# Fitting a minibinder to an acyl carrier protein

The surface this binder covers is mostly helical, with a greasy patch of methionine, valine, leucine and phenylalanine bordered by polar and acidic side chains. It belongs to an acyl carrier protein from Pseudonocardia, and the binder is a 63-residue miniprotein. All structures and binding effects here are model predictions, so experiments might show something different.

Target: MTEPETSALVTIIGKSMGYVLALPPLAPTDDFFGAGGDSGRAMQILSELVVRYGPDDSALAERLHEELVLAMFDDGTPEALAVVIGRY

Starting binder: SIEAVVAGMSGEEAREAREDYASLLESNAERVLMIARRQSPEKRRKLERVAADLLSLIEEVLA

Computed backbone of the complex, before any changes:
């Protein structure tokens, strides 16, 4: 376990997703698009996550962004994104 | 939404914010397409639809 615990990161992402949609925090398994999200707001969330939690190295930050894009549009839940971020 | 972002701005500030967001949408769509080229056909088609969605938002943002 590194910076925030996995559950804390899942909670943080769920709150961000909820806020963007004017909803309460999303649960760990709530899909962003199922809750009414769109691709534009999804990309904004991912960019913010890379800025706040990504590595300083630009090449690694680009890899994180790519993996977050793949995860969001495959299984866009707070839990799925937290797993990806945890690899970095 | 873009409407929430521009709330309270002057007409000129709102116009600039909309143009900046449209440029961001275009850049994101291009990045998604670059990622898509490296994926399996099924994932590539899915990501191409994502890019198309992003591009379609540009017209709404600039309207």
């Amino acid at each position: 376990m590194t910076e925030p615990e996995t559950s804390a990161l899942v909670t943080i992402i769920g709150k961000s997703m909820g806020y963007v949609l004017a909803l309460p925090p999303l649960a760990p398994t709530d899909d962003f698009f199922g809750a009414g999200g769109d691709s534009g707001r999804a990309m904004q969330i991912l960019s913010e996550l890379v800025v706040r939690y990504g590595p300083d190295d630009s090449a690694l930050a680009e890899r994180l962004h790519e993996e977050l894009v793949l995860a969001m549009f495959d299984d866009g839940t707070p839990e799925a994104l937290a797993v990806v971020i945890g690899r970095y | 939404s873009i409407e929430a972002v521009v709330a309270g701005m002057s007409g000129e500030e709102a116009r600039e914010a909309r143009e900046d967001y449209a440029s961001l949408l275009e850049s994101n769509a291009e990045r998604v397409l670059m990622i898509a080229r490296r994926q399996s056909p099924e994932k590539r088609r899915k990501l191409e639809r994502v890019a198309a969605d992003l591009l379609s938002l540009i017209e709404e943002v600039l309207a």

Every mutation is in the binder. Each mutant is made from, and compared with, the working design, meaning the best so far.

## 1. Position 39

Gln39, in a binder loop, rests against target Leu70. What happens on changing glutamine 39 to valine?

Prediction: The mutation is harmful and is dropped. Valine still meets Leu70, so the contacts leave the loss unexplained; its branched side chain may suit the loop poorly.

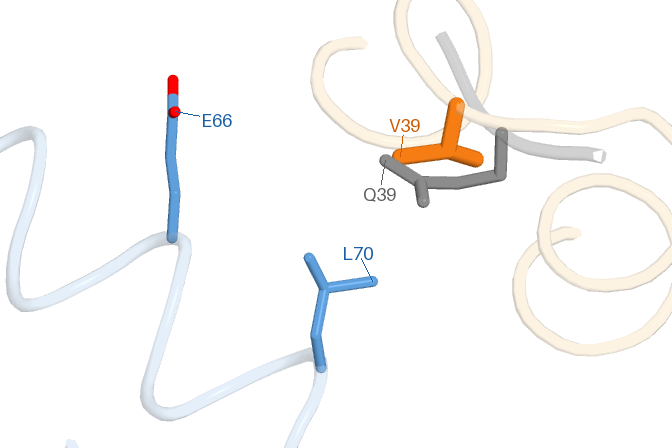
Glutamine 39 to valine near target Glu66 and Leu70, with the old side chain gray, the new one orange and target residues blue. Throughout, dashed lines are the polar contacts of just the one model drawn; the description keeps to bonds found in a majority of the models.

## 2. Position 57

Leu57, on the second helix, grazes target Gly40. How does leucine 57 to glutamine fare?

Prediction: This is helpful, and the mutant becomes the working design. Gln57 and binder Asp53 both gain hydrogen bonds to target Ser39, while binder Arg31 settles against target Glu62. An amide plausibly suits this polar edge.

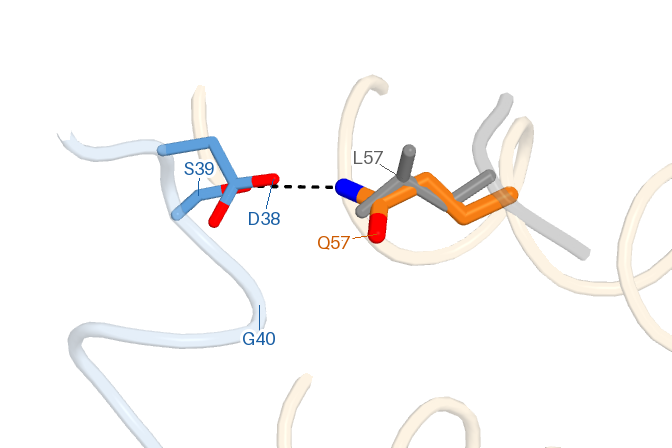
Leucine 57 to glutamine beside target Asp38, Ser39 and Gly40.

## 3. Positions 24 and 28

On the first helix, Leu24 brushes target Gln44 and Asn28 lies against target Met43. What follows from leucine 24 to isoleucine with asparagine 28 to glutamate?

Prediction: The pair is very harmful and is discarded. Ile24 has no lasting contact, though Glu28 still meets Met43. Binder Arg31 lets go of target Glu62, and Gln57 of target Ser39. A charge beside greasy methionine may be costly, but either mutation could be responsible.

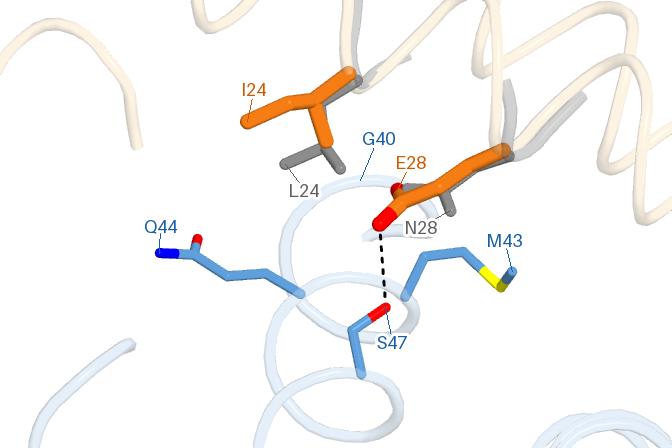
Leucine 24 to isoleucine and asparagine 28 to glutamate, with target Gly40, Met43, Gln44 and Ser47.

## 4. Positions 21 and 31

Tyr21 skims target Gly40 and Arg41. Arg31 hydrogen-bonds to target His65 and the Glu62 backbone, and forms a salt bridge with Glu62. What of tyrosine 21 to leucine plus arginine 31 to glutamate?

Prediction: These prove strongly harmful, so the working design stands. Leu21 makes no steady contact, Glu31 only grazes target Met43 and His65, and Gln57 loses its bond to target Ser39. Repulsion from target Glu62 and Glu66 is a likely contributor.

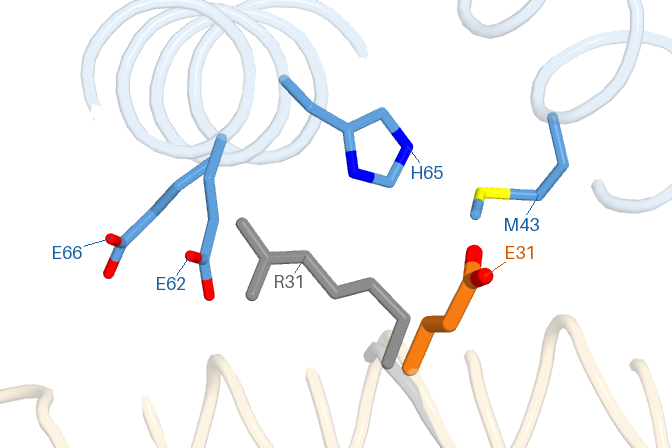
Arginine 31 to glutamate among target Met43, Glu62, His65 and Glu66.

## 5. Positions 28 and 32

Asn28 and Val32 both press on target Met43. How does the binder take asparagine 28 to arginine and valine 32 to lysine?

Prediction: The result is severely harmful, and neither is kept. The binder has no reliably modelled placement, perhaps because long, charged side chains fit badly around a hydrophobic methionine.

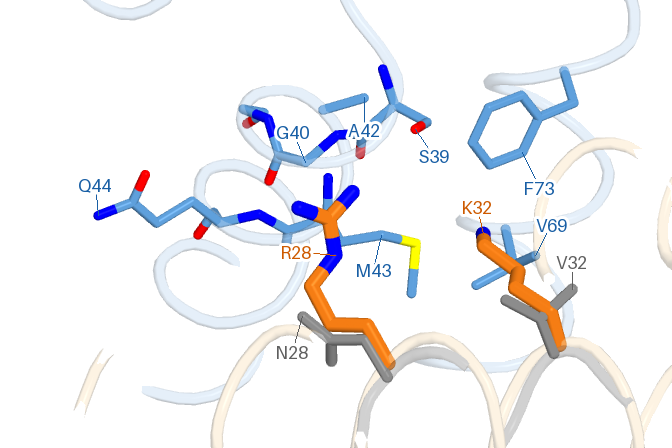
Asparagine 28 to arginine and valine 32 to lysine, laid onto the earlier design's pose near target Met43, Gln44, Val69 and Phe73.

## 6. Position 50

Val50 sits against the ring of target Phe73. What does valine 50 to lysine do?

Prediction: On its own, this mutation is highly harmful and is rejected. How the binder docks becomes uncertain. Lysine probably brings a charge where the ring needs a compact, nonpolar partner.

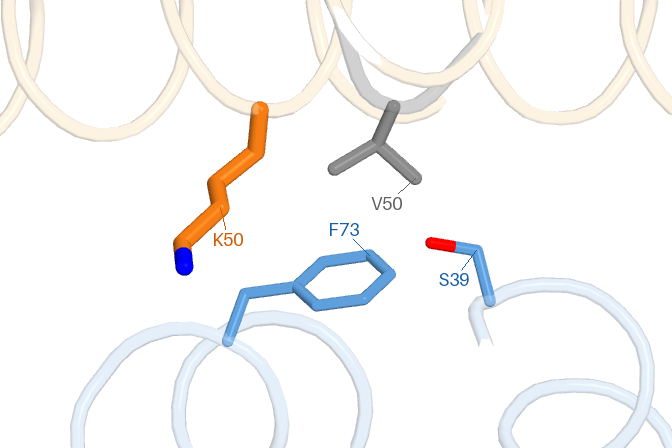
Valine 50 to lysine with target Ser39 and Phe73.

## 7. Positions 20 and 28

Asp20 has no steady target contact, and Asn28 touches target Met43. What comes of aspartate 20 to glutamate with asparagine 28 to tyrosine?

Prediction: The combination is helpful, and both join the working design. Tyr28 covers target Met43 and Gln44, while Glu20 makes no lasting contact and Arg31 stops resting on target Glu62. The broad ring may bury more surface, though its effect is not isolated.

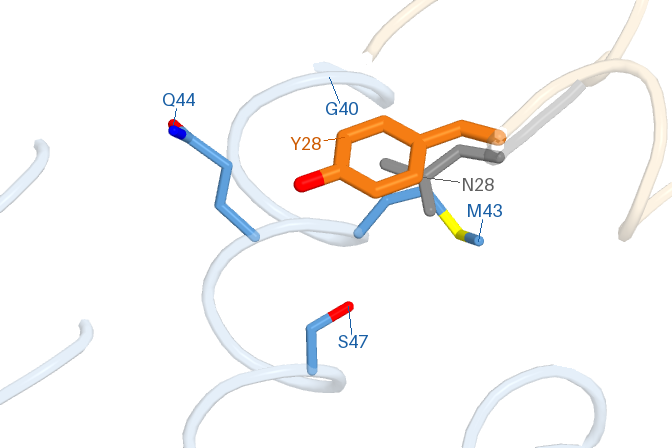
Asparagine 28 to tyrosine near target Gly40, Met43, Gln44 and Ser47.

## 8. Positions 38 and 53

Arg38 forms a salt bridge with target Glu66, and Asp53 hydrogen-bonds to target Ser39. What is the effect of arginine 38 to glutamate and aspartate 53 to glutamate?

Prediction: Together they are very harmful and are set aside. No dependable binding arrangement emerges. Glu38 would likely repel Glu66, and the longer Glu53 might overshoot Ser39.

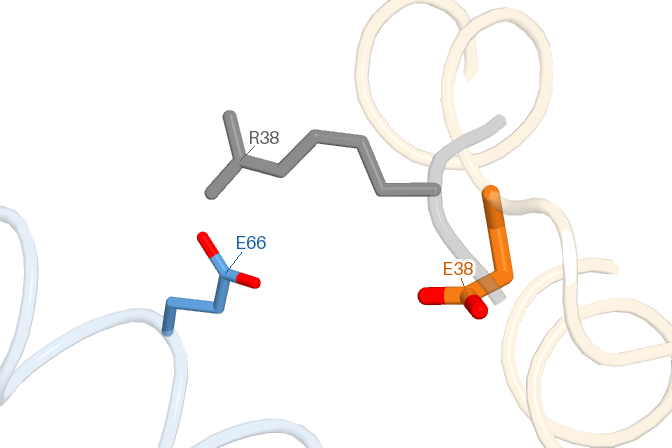
Arginine 38 to glutamate, laid onto the earlier design's pose beside target Glu66.

## 9. Positions 1 and 21

Ser1 lightly touches target Arg41, and Tyr21 leans on target Gln44. What about serine 1 to glutamine with tyrosine 21 to glutamate?

Prediction: The pair is harmless but brings no gain, so the working design stays. Gln1 hydrogen-bonds to target Gln44 and Glu48, while Glu21 loses contact. Gln57 switches its bond from target Ser39 to the Gly40 backbone. Gains and losses may cancel.

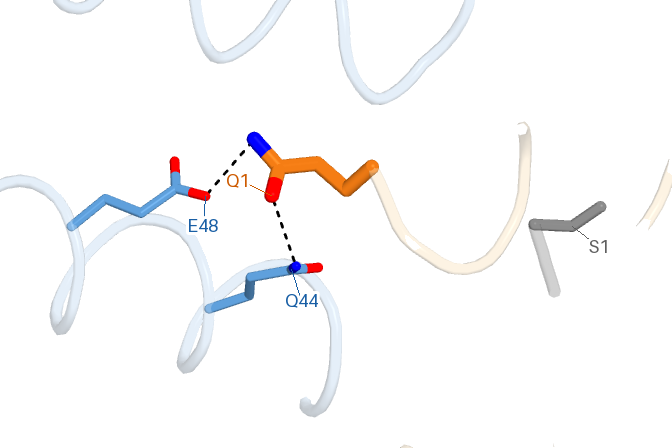
Serine 1 to glutamine near target Gln44 and Glu48, with the old binder laid onto the new pose.

## 10. Positions 21 and 54

Tyr21 contacts target Gln44, and Leu54 nestles against target Ser39 and Met43. How do tyrosine 21 to phenylalanine and leucine 54 to tyrosine perform?

Prediction: They are strongly harmful and go no further. Tyr54 keeps leucine's partners and bonds to the Ser39 backbone, but Gln57 loses its Ser39 bond and Phe21 loses contact. Since mutant 9 tolerates losing Tyr21, crowding by Tyr54 is the likelier cause.

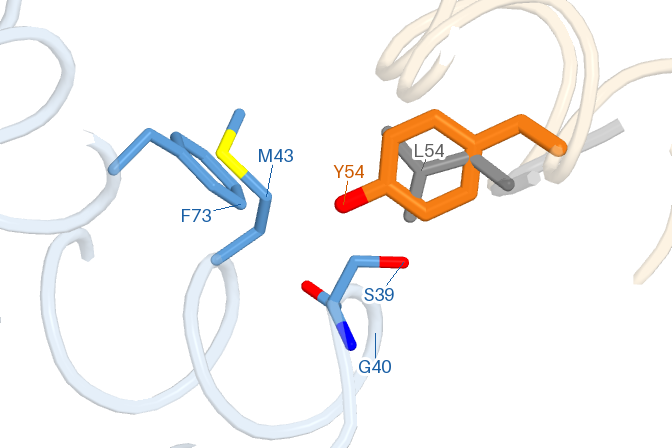
Leucine 54 to tyrosine among target Ser39, Gly40, Met43 and Phe73.

## 11. Positions 2 and 34

Neither Ile2 nor Met34 touches the target steadily. What results from isoleucine 2 to asparagine plus methionine 34 to arginine?

Prediction: This mutant is helpful and takes over as the working design. Neither new residue makes lasting contact, so the interface offers no explanation. Polar side chains may suit these positions, or extra positive charge may complement the acidic target.

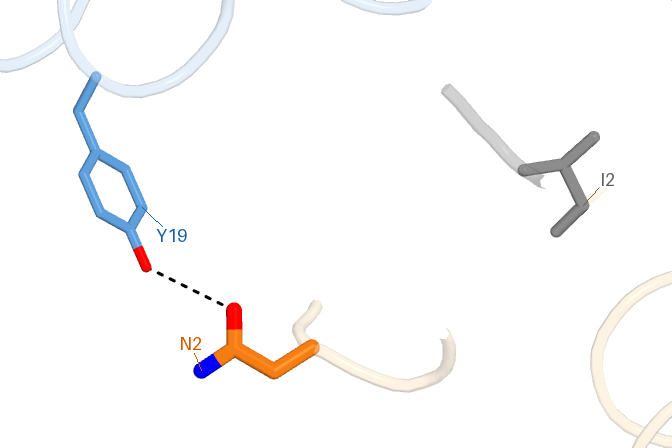
Isoleucine 2 to asparagine with target Tyr19, the old binder laid onto the new pose.

## 12. Positions 2 and 57

Asn2 has no steady partner, while Gln57 rests on target Asp38 and bonds to Ser39. What happens with asparagine 2 to isoleucine and glutamine 57 to methionine?

Prediction: The outcome is harmful, and both are dropped. Met57 lies against target Gly40 without the hydrogen bond, and Ile2 makes no lasting contact. The loss could come from either, since Ile2 undoes part of the preceding gain.

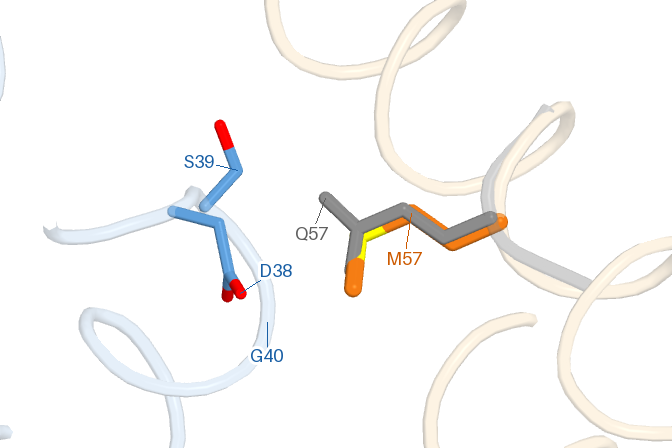
Glutamine 57 to methionine beside target Asp38, Ser39 and Gly40.

## 13. Positions 31 and 58

Arg31 hydrogen-bonds to target His65 and the Glu62 backbone; Ile58 has no steady target contact. How do arginine 31 to serine and isoleucine 58 to valine fare?

Prediction: They are harmless, leaving the working design in place. Ser31 only brushes His65, and Val58 stays clear. Arginine's bonds appear dispensable, suggesting that mutant 4 suffers from the added negative charge or from Leu21.

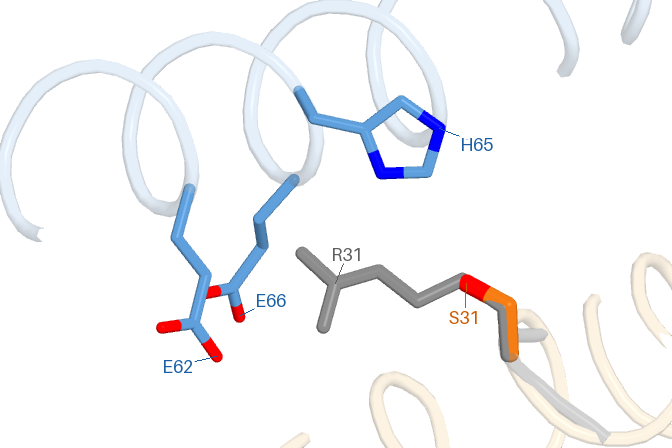
Arginine 31 to serine near target Glu62, His65 and Glu66.

## 14. Positions 55 and 58

Leu55 and Ile58 both lack steady target contacts. What follows from leucine 55 to lysine with isoleucine 58 to valine?

Prediction: Little changes, and this harmless pair is not adopted. Both residues remain off the target, which probably explains the tolerance, although Gln57 loses its bond to target Ser39.

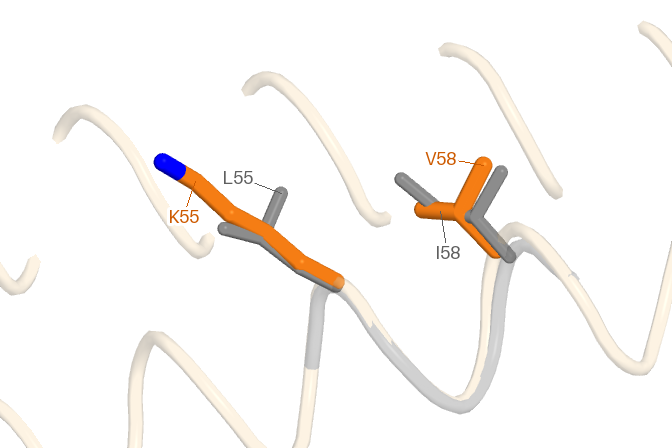
Leucine 55 to lysine and isoleucine 58 to valine, with no target residue close enough to draw.

## 15. Positions 31 and 55

Arg31 bonds to target Glu62 and His65, while Leu55 has no target partner. What if arginine 31 to serine accompanies leucine 55 to lysine?

Prediction: The mutant is harmless, and the working design is unchanged. Ser31 grazes His65, Lys55 stays clear, and Gln57 trades target Ser39 for the Gly40 backbone. Again, Arg31 seems optional.

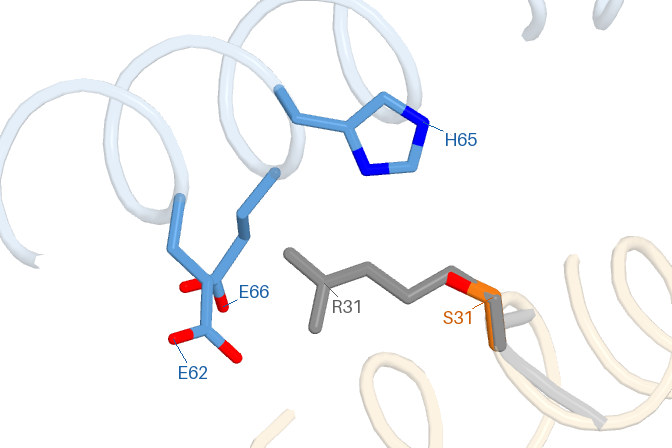
Arginine 31 to serine with target Glu62, His65 and Glu66.

## 16. Positions 47 and 53

Leu47 skims target Val69 and Leu70, and Asp53 bonds to target Ser39. What comes of leucine 47 to glycine and aspartate 53 to phenylalanine?

Prediction: The pair is severely harmful and is discarded. The binder can no longer be placed with confidence. Glycine may destabilize the helix, and phenylalanine would put a bulky ring against a small polar partner.

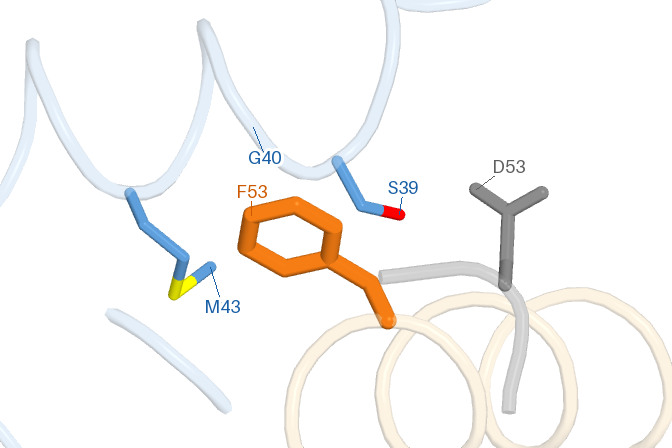
Aspartate 53 to phenylalanine near target Ser39, Gly40 and Met43.

## 17. Position 57

Gln57 touches target Asp38 and bonds to Ser39. What does glutamine 57 to leucine do?

Prediction: The reversal is harmless, and the working design keeps glutamine. Leu57 just grazes target Asp38 and Gly40, and Asp53 also loses its Ser39 bond. Glutamine's earlier advantage seems to depend on the surrounding sequence, so these bonds look inessential here.

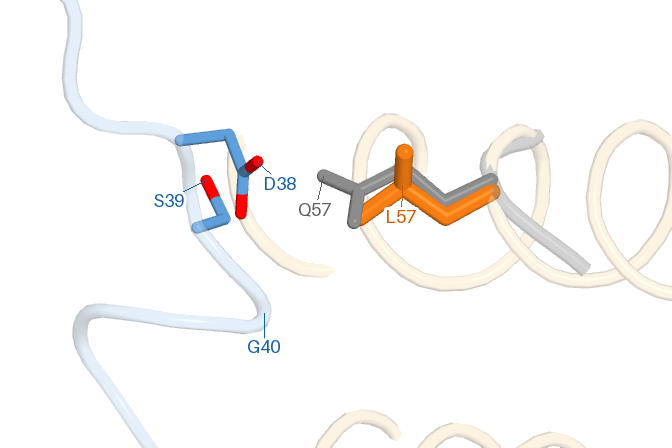
Glutamine 57 to leucine beside target Asp38, Ser39 and Gly40.

## The resulting design

The best design is mutant 11, carrying Asn2, Glu20, Tyr28, Arg34 and Gln57. It is predicted to be far better than the starting binder, with a confidently modelled interface.

Final binder: SNEAVVAGMSGEEAREAREEYASLLESYAERVLRIARRQSPEKRRKLERVAADLLSQIEEVLA

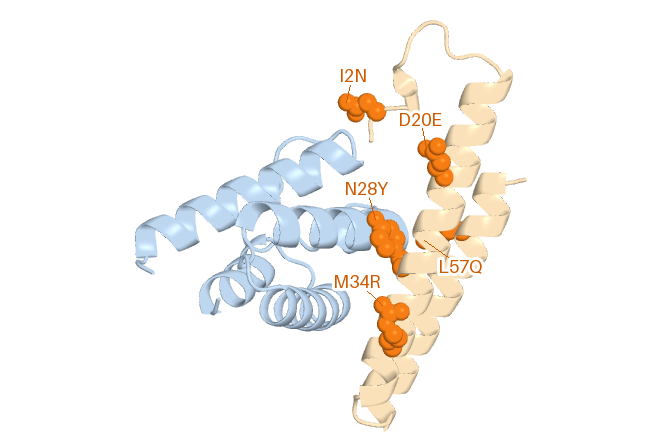
The whole final complex, with the target pale blue, the binder pale orange and side chains that differ from the start as orange spheres.

## What this target wants

The predictions favor a nonpolar centre: binder Val32 and Leu54 against target Met43, Val50 against Phe73, and Ile35, never varied, against Val69 and Leu70. Tyrosine at binder position 28 appears to extend that cover over target Met43 and Gln44.

Around the rim they favor polar partners: binder Arg38 and Gln39 for target Glu66, Lys46 for the Phe73 backbone, and Asp53 for Ser39. Glutamine at 57 helps in one setting and is replaceable in another, while position 31 accepts arginine or serine.

The clearest thing to avoid is lysine at binder position 50. With less certainty, because these come in pairs, the predictions also disfavor charges at 28 and 32, acids at 31 and 38, larger side chains at 53 and 54, and glycine at 47.